User: What is the target, and where does the binder sit?

Reply: It is a bacterial protein containing a peptidase A2 domain. The site spans several strands, nearby loops and short helical stretches. All structures and binding effects here are computational predictions, with no experimental measurement behind them.

User: The target is MTKTIPPATVAPGPLMAPPRPGTIPMSRIKQSIKVDGRLCWTLFDTGARNTYVIPSVAAALKVSVPTARVRTALGGSVKETNRATVLNAQIEGHPITTHALVIDEIDTDENGTPIEILFGTLAMQQWGIRLVPDEERLDLSHYPEEFVEF

The starting minibinder, our first parent, is DPFEDFDDPEDRQVFEALEAALLAWLRSLSPAERRRYIRQIRRFLARRGEDPDFEEYRDFQERALREV

Predicted starting complex, target first:
């Protein structure tokens, strides 16, 4: 059993980002998170309810549960999945555990790099993760510390 | 934009699959780890219990905890 890892000690100082008139990134931040010691390119998307991982990420997770074939809409196309799992990861040094669906392909970023995890709103609610799109960062000030202190 | 148009349907099969994965994961823990996790989740749910934006997550977790 791994000892709890202290939260990241990034003190969120009052950073005065210059105002950006007329453009705010809508509900999407990209950041790598650590899964079994490997950094996985992750999209945090408030437009997605469920969390999804691709098979290479799922291979590092402890459980794999077959499901009935399920169709889900992802990005305007219907995708199919027949596997569910539990994602264990660290986000900026904060441990999280959430259920996820396994899906063959999610998307690519603006540089053509595959998105390996789509992190959805149910998981963000559980872990107190909020997006700060103007600064392209996560706000972890609401992370539930009781998961790491008990 | 595919992610801006994404609307995960509430699908009973999806929720049942996710619940099964959570139960399998809970059963894979040692008894001491499982008890600690359950205690932590119950404290978390009690603290956030009246937040309507959190209601769906609470219902899902409480169902899974009954099976342990």
């Amino acid at each position: 059993m791994t000892k709890t890892i202290p939260p990241a000690t990034v003190a969120p100082g009052p950073l005065m980002a210059p105002p950006r008139p007329g453009t705010i990134p809508m509900s999407r931040i990209k950041q790598s998170i650590k899964v079994d010691g490997r950094l996985c390119w992750t999209l945090f998307d408030t437009g997605a309810r469920n969390t999804y991982v691709i098979p290479s990420v799922a291979a590092a997770l402890k459980v794999s549960v077959p499901t009935a074939r399920v169709r889900t809409a992802l990005g305007g196309s219907v995708k199919e999945t027949n596997r569910a799992t539990v994602l264990n990861a660290q986000i900026e040094g904060h441990p999280i555990t959430t259920h996820a669906l396994v899906i063959d392909e999610i998307d690519t970023d603006e540089n053509g790099t595959p998105i390996e995890i789509l992190f959805g709103t149910l998981a963000m609610q559980q872990w107190g993760i909020r997006l700060v799109p103007d600064e392209e960062r996560l706000d972890l000030s609401h992370y539930p510390e009781e998961f790491v202190e008990f | 934009d595919p992610f801006e148009d994404f609307d995960d349907p509430e699908d009973r099969q999806v929720f049942e699959a996710l619940e099964a994965a959570l139960l399998a994961w809970l059963r894979s823990l040692s008894p001491a780890e499982r008890r600690r996790y359950i205690r932590q989740i119950r404290r978390f749910l009690a603290r956030r219990g009246e937040d309507p934006d959190f209601e769906e997550y609470r219902d899902f977790q409480e169902r899974a905890l009954r099976e342990v």

The first design has F6A and V14L. The binder's loop residue Phe6 makes no lasting contact, and Val14, in helix 1, rests on the target's Val70. Do these edits reduce affinity?

Reply: No, predicted affinity stays about the same, so the parent stands. The pose shifts and Leu14 reaches the target's Leu101 as well as Val70, with no evident gain. Ala6 stays out of contact.

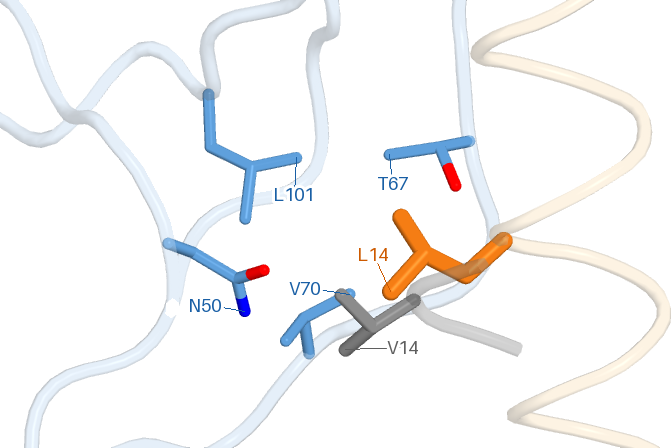
V14L beside target Asn50, Thr67, Val70 and Leu101, with the old side chain gray, the new one orange and the target blue. Throughout, dashed lines are the polar contacts of just the one model drawn; a bond that most other predictions lack is treated as absent in the text.

User: Give me a call on Q40M with Y57M: keep, cut or indifferent? Gln40, in helix 2, hydrogen-bonds to the target's Glu146 backbone and touches Phe147. Tyr57, in helix 3, lies against the target's Gln126 and hydrogen-bonds to it.

Reply: Cut; predicted binding worsens greatly, and no reliable pose emerges. Methionine is a poor hydrogen-bond partner, so losing those bonds may be the cause, though neither edit is isolated.

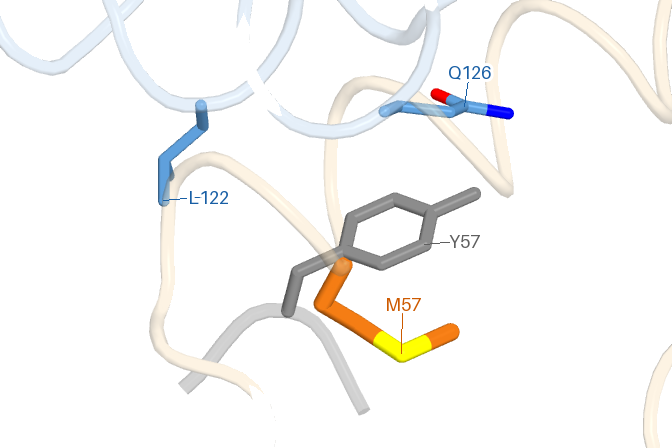
Y57M with target Leu122 and Gln126.

User: How do R48H and E56L affect recognition? Arg48, in helix 2, grazes the target's Gln125, while Glu56, in helix 3, has no regular partner.

Reply: Predicted recognition suffers, and the binder's placement becomes uncertain. Such sparse contacts don't explain the loss. The parent stays.

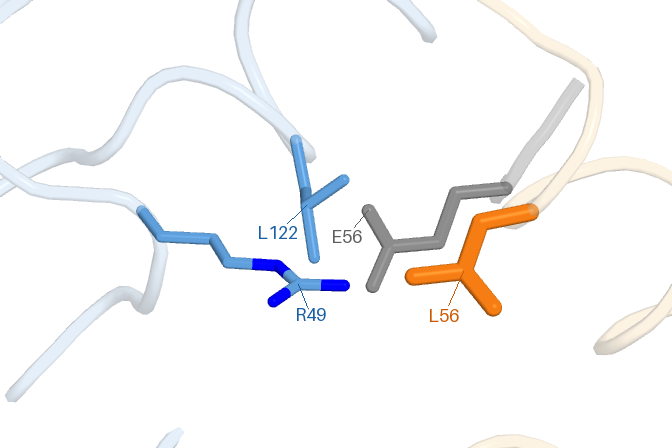
E56L with target Arg49 and Leu122.

User: Do D8E and A17E impair binding? Asp8 is a loop residue without a stable contact, and Ala17, in helix 1, sits against the target's Thr67.

Reply: Yes, predicted binding is badly impaired, with no dependable pose, so both are dropped. A long, charged glutamate may not fit where alanine's methyl group meets the target, although D8E could contribute.

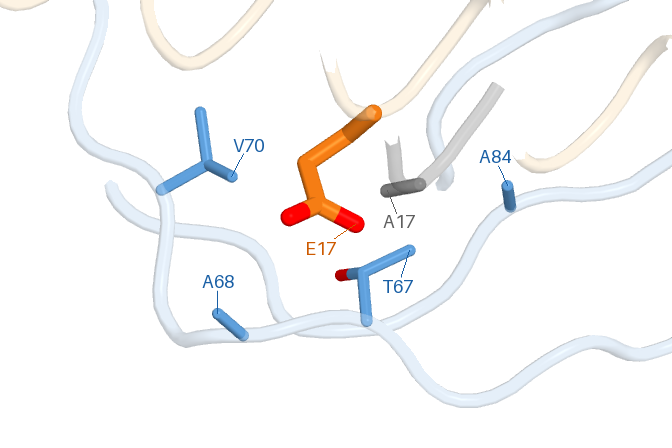
A17E with target Thr67, Ala68, Val70 and Ala84.

User: Do F6L and D53T reduce affinity? Neither Phe6 nor Asp53, in helix 3, holds a contact with the target.

Reply: Yes, predicted affinity falls sharply and the pose is unresolved, so the parent remains. The contacts offer no explanation. Position 6 tolerated alanine earlier, which casts some suspicion on D53T, perhaps through an effect on the binder's own fold.

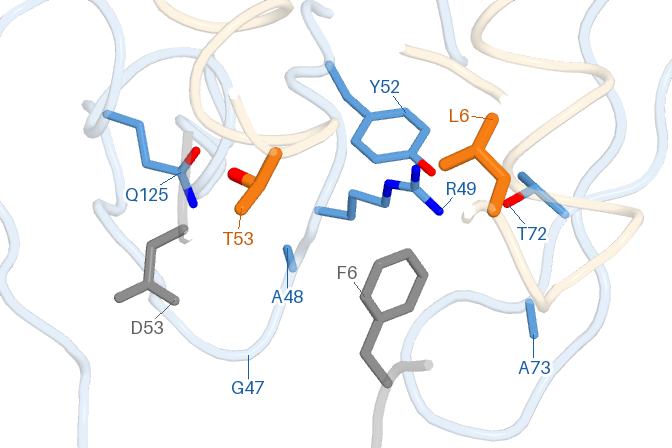
F6L and D53T with target residues including Arg49, Tyr52, Thr72 and Gln125.

User: Keep, cut or indifferent on W25Y with R66D? Trp25, in helix 1, covers the target's Val63, Val86 and Thr97. Arg66, in helix 3, has no consistent contact.

Reply: Keep; predicted binding improves greatly, and this becomes the parent. Tyr25 retains those contacts, adds the target's Lys62 and Asn88, and hydrogen-bonds to Asn88. Asp66 remains unengaged. As the pose shifts, the binder's Asp11 forms a salt bridge with target Arg49, Ile41 meets Trp127 and Tyr57 bonds to Thr98, while Ala21 leaves Val65.

Tyrosine plausibly suits this patch because its ring covers the valines while its hydroxyl can serve the polar rim. R66D also reverses a charge, however, so the credit is shared.

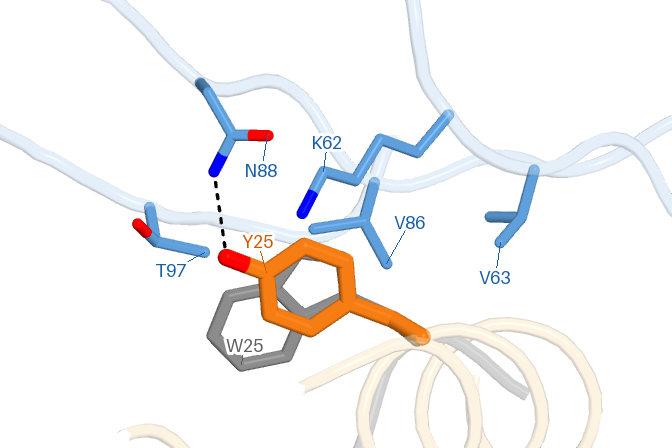
W25Y with target Lys62, Val63, Val86, Asn88 and Thr97.

User: Help me understand what F15Y and R47K do to recognition. Phe15, in helix 1, now leans on the target's Leu122, and Arg47, in helix 2, makes a salt bridge to its Glu146.

Reply: Predicted recognition suffers severely, so neither is kept. Lys47 preserves the salt bridge, but Tyr15 loses its hold on the target. The pose moves, separating binder Tyr25, Tyr37 and Ile41 from target Lys62, Thr97 and Trp127, respectively. The added hydroxyl may be unwelcome beside a nonpolar leucine.

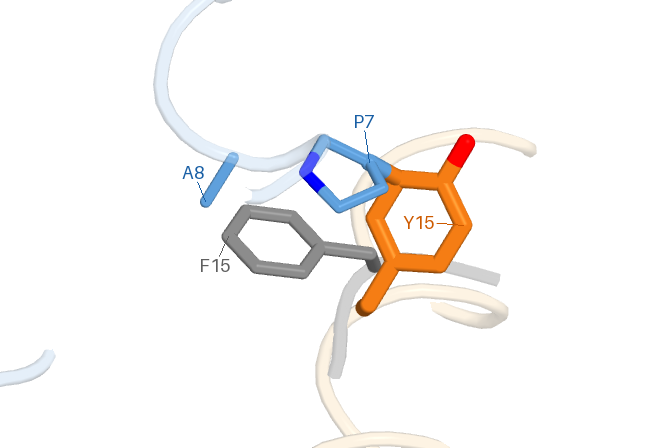
F15Y with target Pro7 and Ala8.

User: Do L18A and I41L impair binding? Leu18, in helix 1, contacts the target's His99 and Leu101, and Ile41, in helix 2, contacts its Trp127.

Reply: No, they improve predicted binding, giving a new parent. Ala18 keeps only His99, and Leu41 just brushes the target's Gln126. In the shifted pose, the binder's Asp7 makes a backbone hydrogen bond to target Ala73, and Pro9 settles on Val70 and Thr72. Contacts from binder Val14 to Val70 and Arg36 to Phe150 disappear, as does the Arg47 salt bridge. A smaller residue 18 may let helix 1 seat differently, but I41L could matter too.

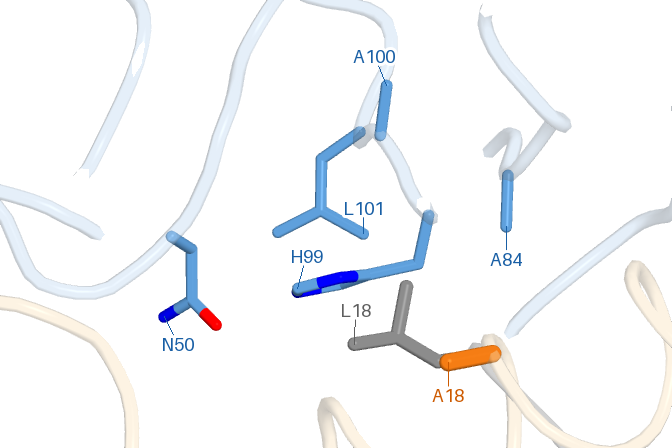
L18A with target Asn50, Ala84, His99, Ala100 and Leu101.

User: Do Q13A and R48W reduce affinity? Gln13, in helix 1, skims the target's Thr67 and Val70, and Arg48 now has no persistent contact.

Reply: No, predicted affinity is about level, and the parent is unchanged. Ala13 only grazes Val70, while Trp48 lies against the target's Gln126. The binder's Arg39 gains a salt bridge to Glu149 and Leu29 meets Lys62, but Tyr57 loses its Thr98 bond and its packing on Gln126. The gains and losses may cancel.

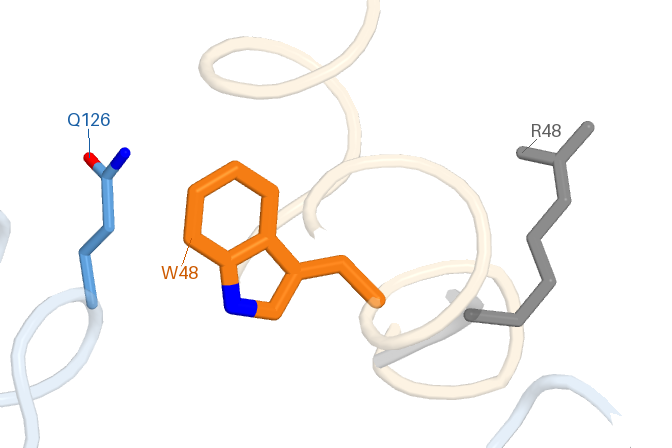
R48W with target Gln126.

User: What is your call on F3V with Q40M? The loop residue Phe3 has no fixed partner. Gln40 now touches the target's Phe147 and Val148 and hydrogen-bonds to the Phe147 backbone.

Reply: Indifferent; predicted binding is flat, so neither carries forward. Val3 finds the target's Val78, and Met40 keeps the packing without the bond. Binder Arg39 pairs with Glu149, and Phe54 and Gln61 engage Gln126, but Asp7 lets go of Ala73. Tolerance of Q40M here points toward Y57M in the earlier loss, though the parent was different.

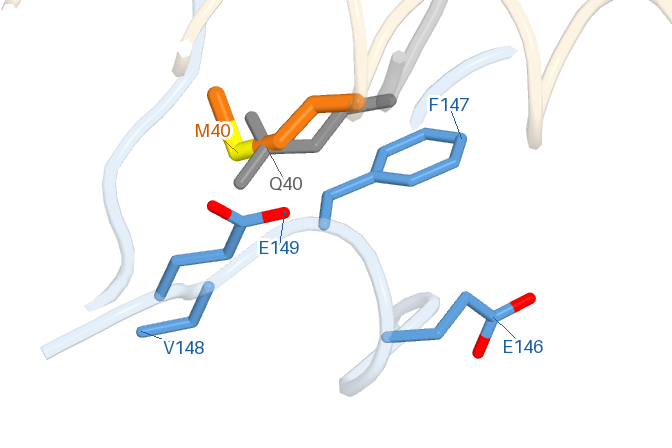
Q40M with target Glu146, Phe147, Val148 and Glu149.

User: How does recognition respond to E16Q with R48W? Neither Glu16, in helix 1, nor Arg48 keeps a contact with the target.

Reply: Predicted recognition improves, and this design becomes the parent. Gln16 stays out of contact, and Trp48 again covers the target's Gln126. Binder Arg39 forms a salt bridge with Glu149, while Arg43 touches Glu149 and hydrogen-bonds to the Phe147 backbone. Gln40 comes off Phe147, and Tyr57 loses its Thr98 bond.

Since R48W was neutral alongside Q13A, tryptophan can't take sole credit. Removing the charge at 16 may help, or Q13A may have masked a benefit.

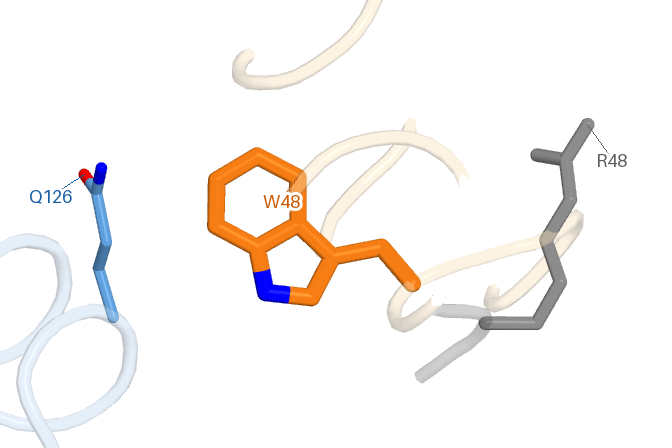
R48W with target Gln126.

User: Do D1S and F15L impair binding? Asp1, at the binder's tip, has no settled contact, and Phe15 still rests on the target's Leu122.

Reply: Yes, predicted binding is heavily impaired, and both are discarded. Ser1 skims the target's Met26, and Leu15 has no lasting contact. The pose changes: binder Tyr37 and Gln40 pick up Phe150 and Phe147, but Val14 leaves Asn50, and the Arg39 salt bridge and Arg43 backbone bond break. Leucine may lack the reach of the flat ring.

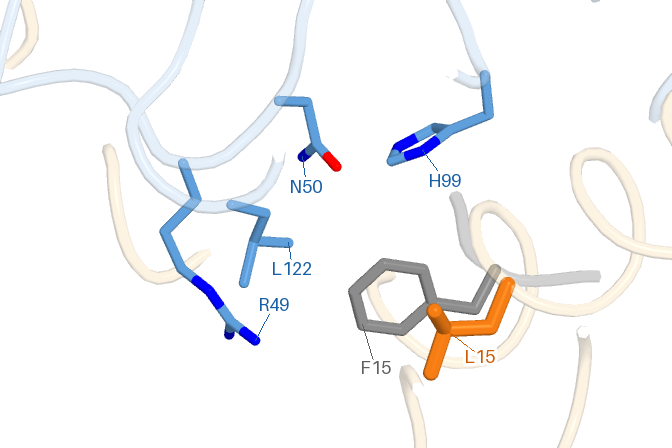
F15L with target Arg49, Asn50, His99 and Leu122.

User: Do F44L and L65F reduce affinity? Phe44, in helix 2, nestles among the target's Gln126, Trp127, Pro144 and Phe147. Leu65, in helix 3, has no regular contact.

Reply: No, predicted affinity is essentially unchanged, and the parent stays. Leu44 keeps all but Phe147, and Phe65 remains unengaged. Binder Ser28, Tyr37 and Trp48 gain contacts with Lys62, Thr97 and Gln125, while Arg43 loses its backbone bond and its packing on Glu149. Nonpolar bulk seems sufficient at 44.

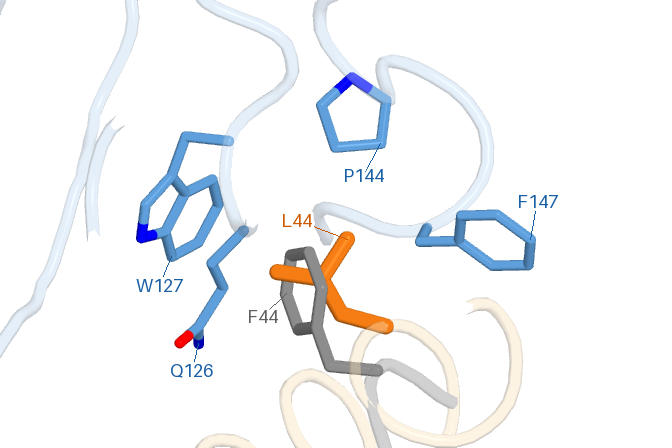
F44L with target Gln126, Trp127, Pro144 and Phe147.

User: Keep, cut or indifferent on F15L with E55A? Phe15 contacts the target's Leu122, and Glu55, in helix 3, has no steady partner.

Reply: Cut; predicted binding worsens greatly. Neither new residue holds a contact, the pose shifts, and the Arg39 salt bridge and Arg43 backbone bond go again. Every design replacing Phe15 has lost Leu122 and fared far worse, whatever the accompanying edit, which suggests that this ring anchors the pose.

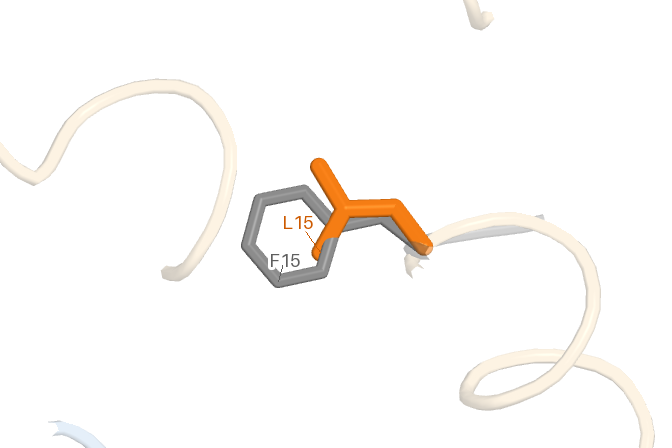
F15L, with no target residue near enough to draw.

User: What do E19H and S28T do to recognition? Both sit in helix 1, where Glu19 has no stable contact and Ser28 lightly touches the target's Lys62 and Val63.

Reply: Predicted recognition suffers greatly, so the parent holds. His19 stays unengaged and Thr28 makes the same faint contacts. Yet the pose moves, Arg43 loses its backbone bond, and Trp48 leaves the target's Gln126. The local contacts don't account for this.

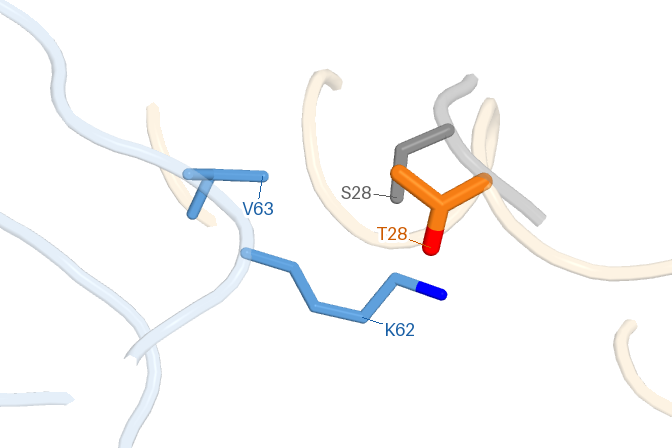
S28T with target Lys62 and Val63.

User: Do A21L and R39T impair binding? Ala21, in helix 1, sits on the target's Ala84 and Thr85. Arg39, in helix 2, lies along its Glu149 and forms a salt bridge.

Reply: Yes, predicted binding is severely impaired, with no trustworthy pose, and both are dropped. Leucine may crowd the strand, and threonine cannot make the salt bridge. Either could be responsible.

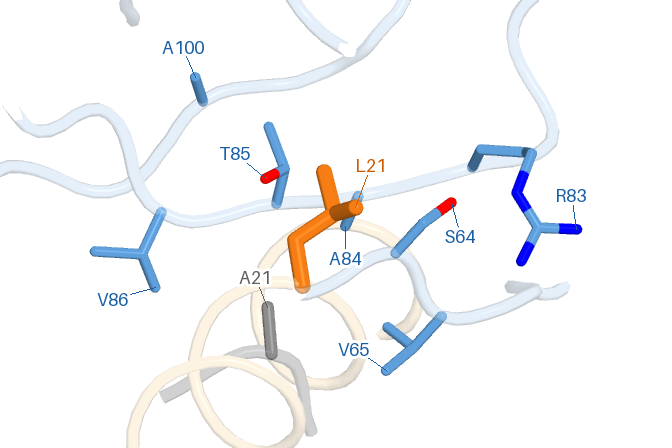
A21L with target residues including Val65, Ala84, Thr85 and Val86.

User: Which design is best overall?

Reply: The one carrying E16Q, L18A, W25Y, I41L, R48W and R66D. It is predicted to bind far better than the start, with a confidently modelled interface.

Its sequence is DPFEDFDDPEDRQVFQAAEAALLAYLRSLSPAERRRYIRQLRRFLARWGEDPDFEEYRDFQERALDEV

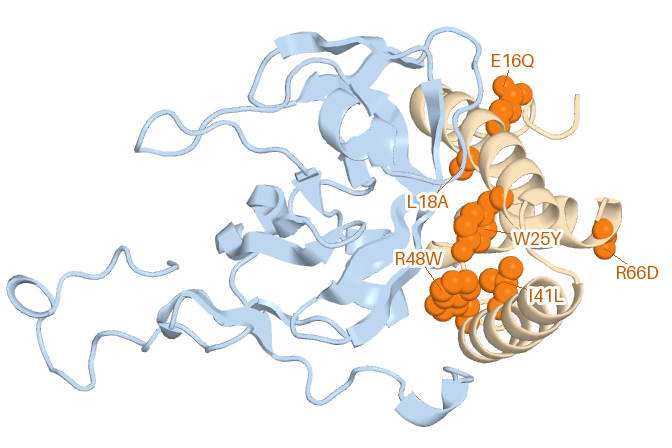
The final complex, with the target pale blue, the binder pale orange and the changed side chains as orange spheres.

User: So what does this target want from a binder?

Reply: On helix 1, the predictions favor phenylalanine at 15 against the target's Leu122, and tyrosine at 25 covering Val63 and Val86 while bonding to Asn88. Between them, they favor alanines at 17, 18 and 21, facing Thr67, His99 and Ala84. Binder Asp11 complements the target's Arg49.

On helix 2, they favor arginines at 39 and 43 for the target's Glu149, and a nonpolar residue at 44 near Trp127 and Pro144. Binder Trp48 and helix 3's Tyr57 both engage the target's Gln126.

With the caution that every edit came paired, they argue against replacing Phe15, enlarging Ala17 or Ala21, or giving up the polar groups at 39 and 57. Residues without target contacts aren't automatically safe to change, since edits involving Glu19, Asp53 and Glu56 all accompanied predicted losses.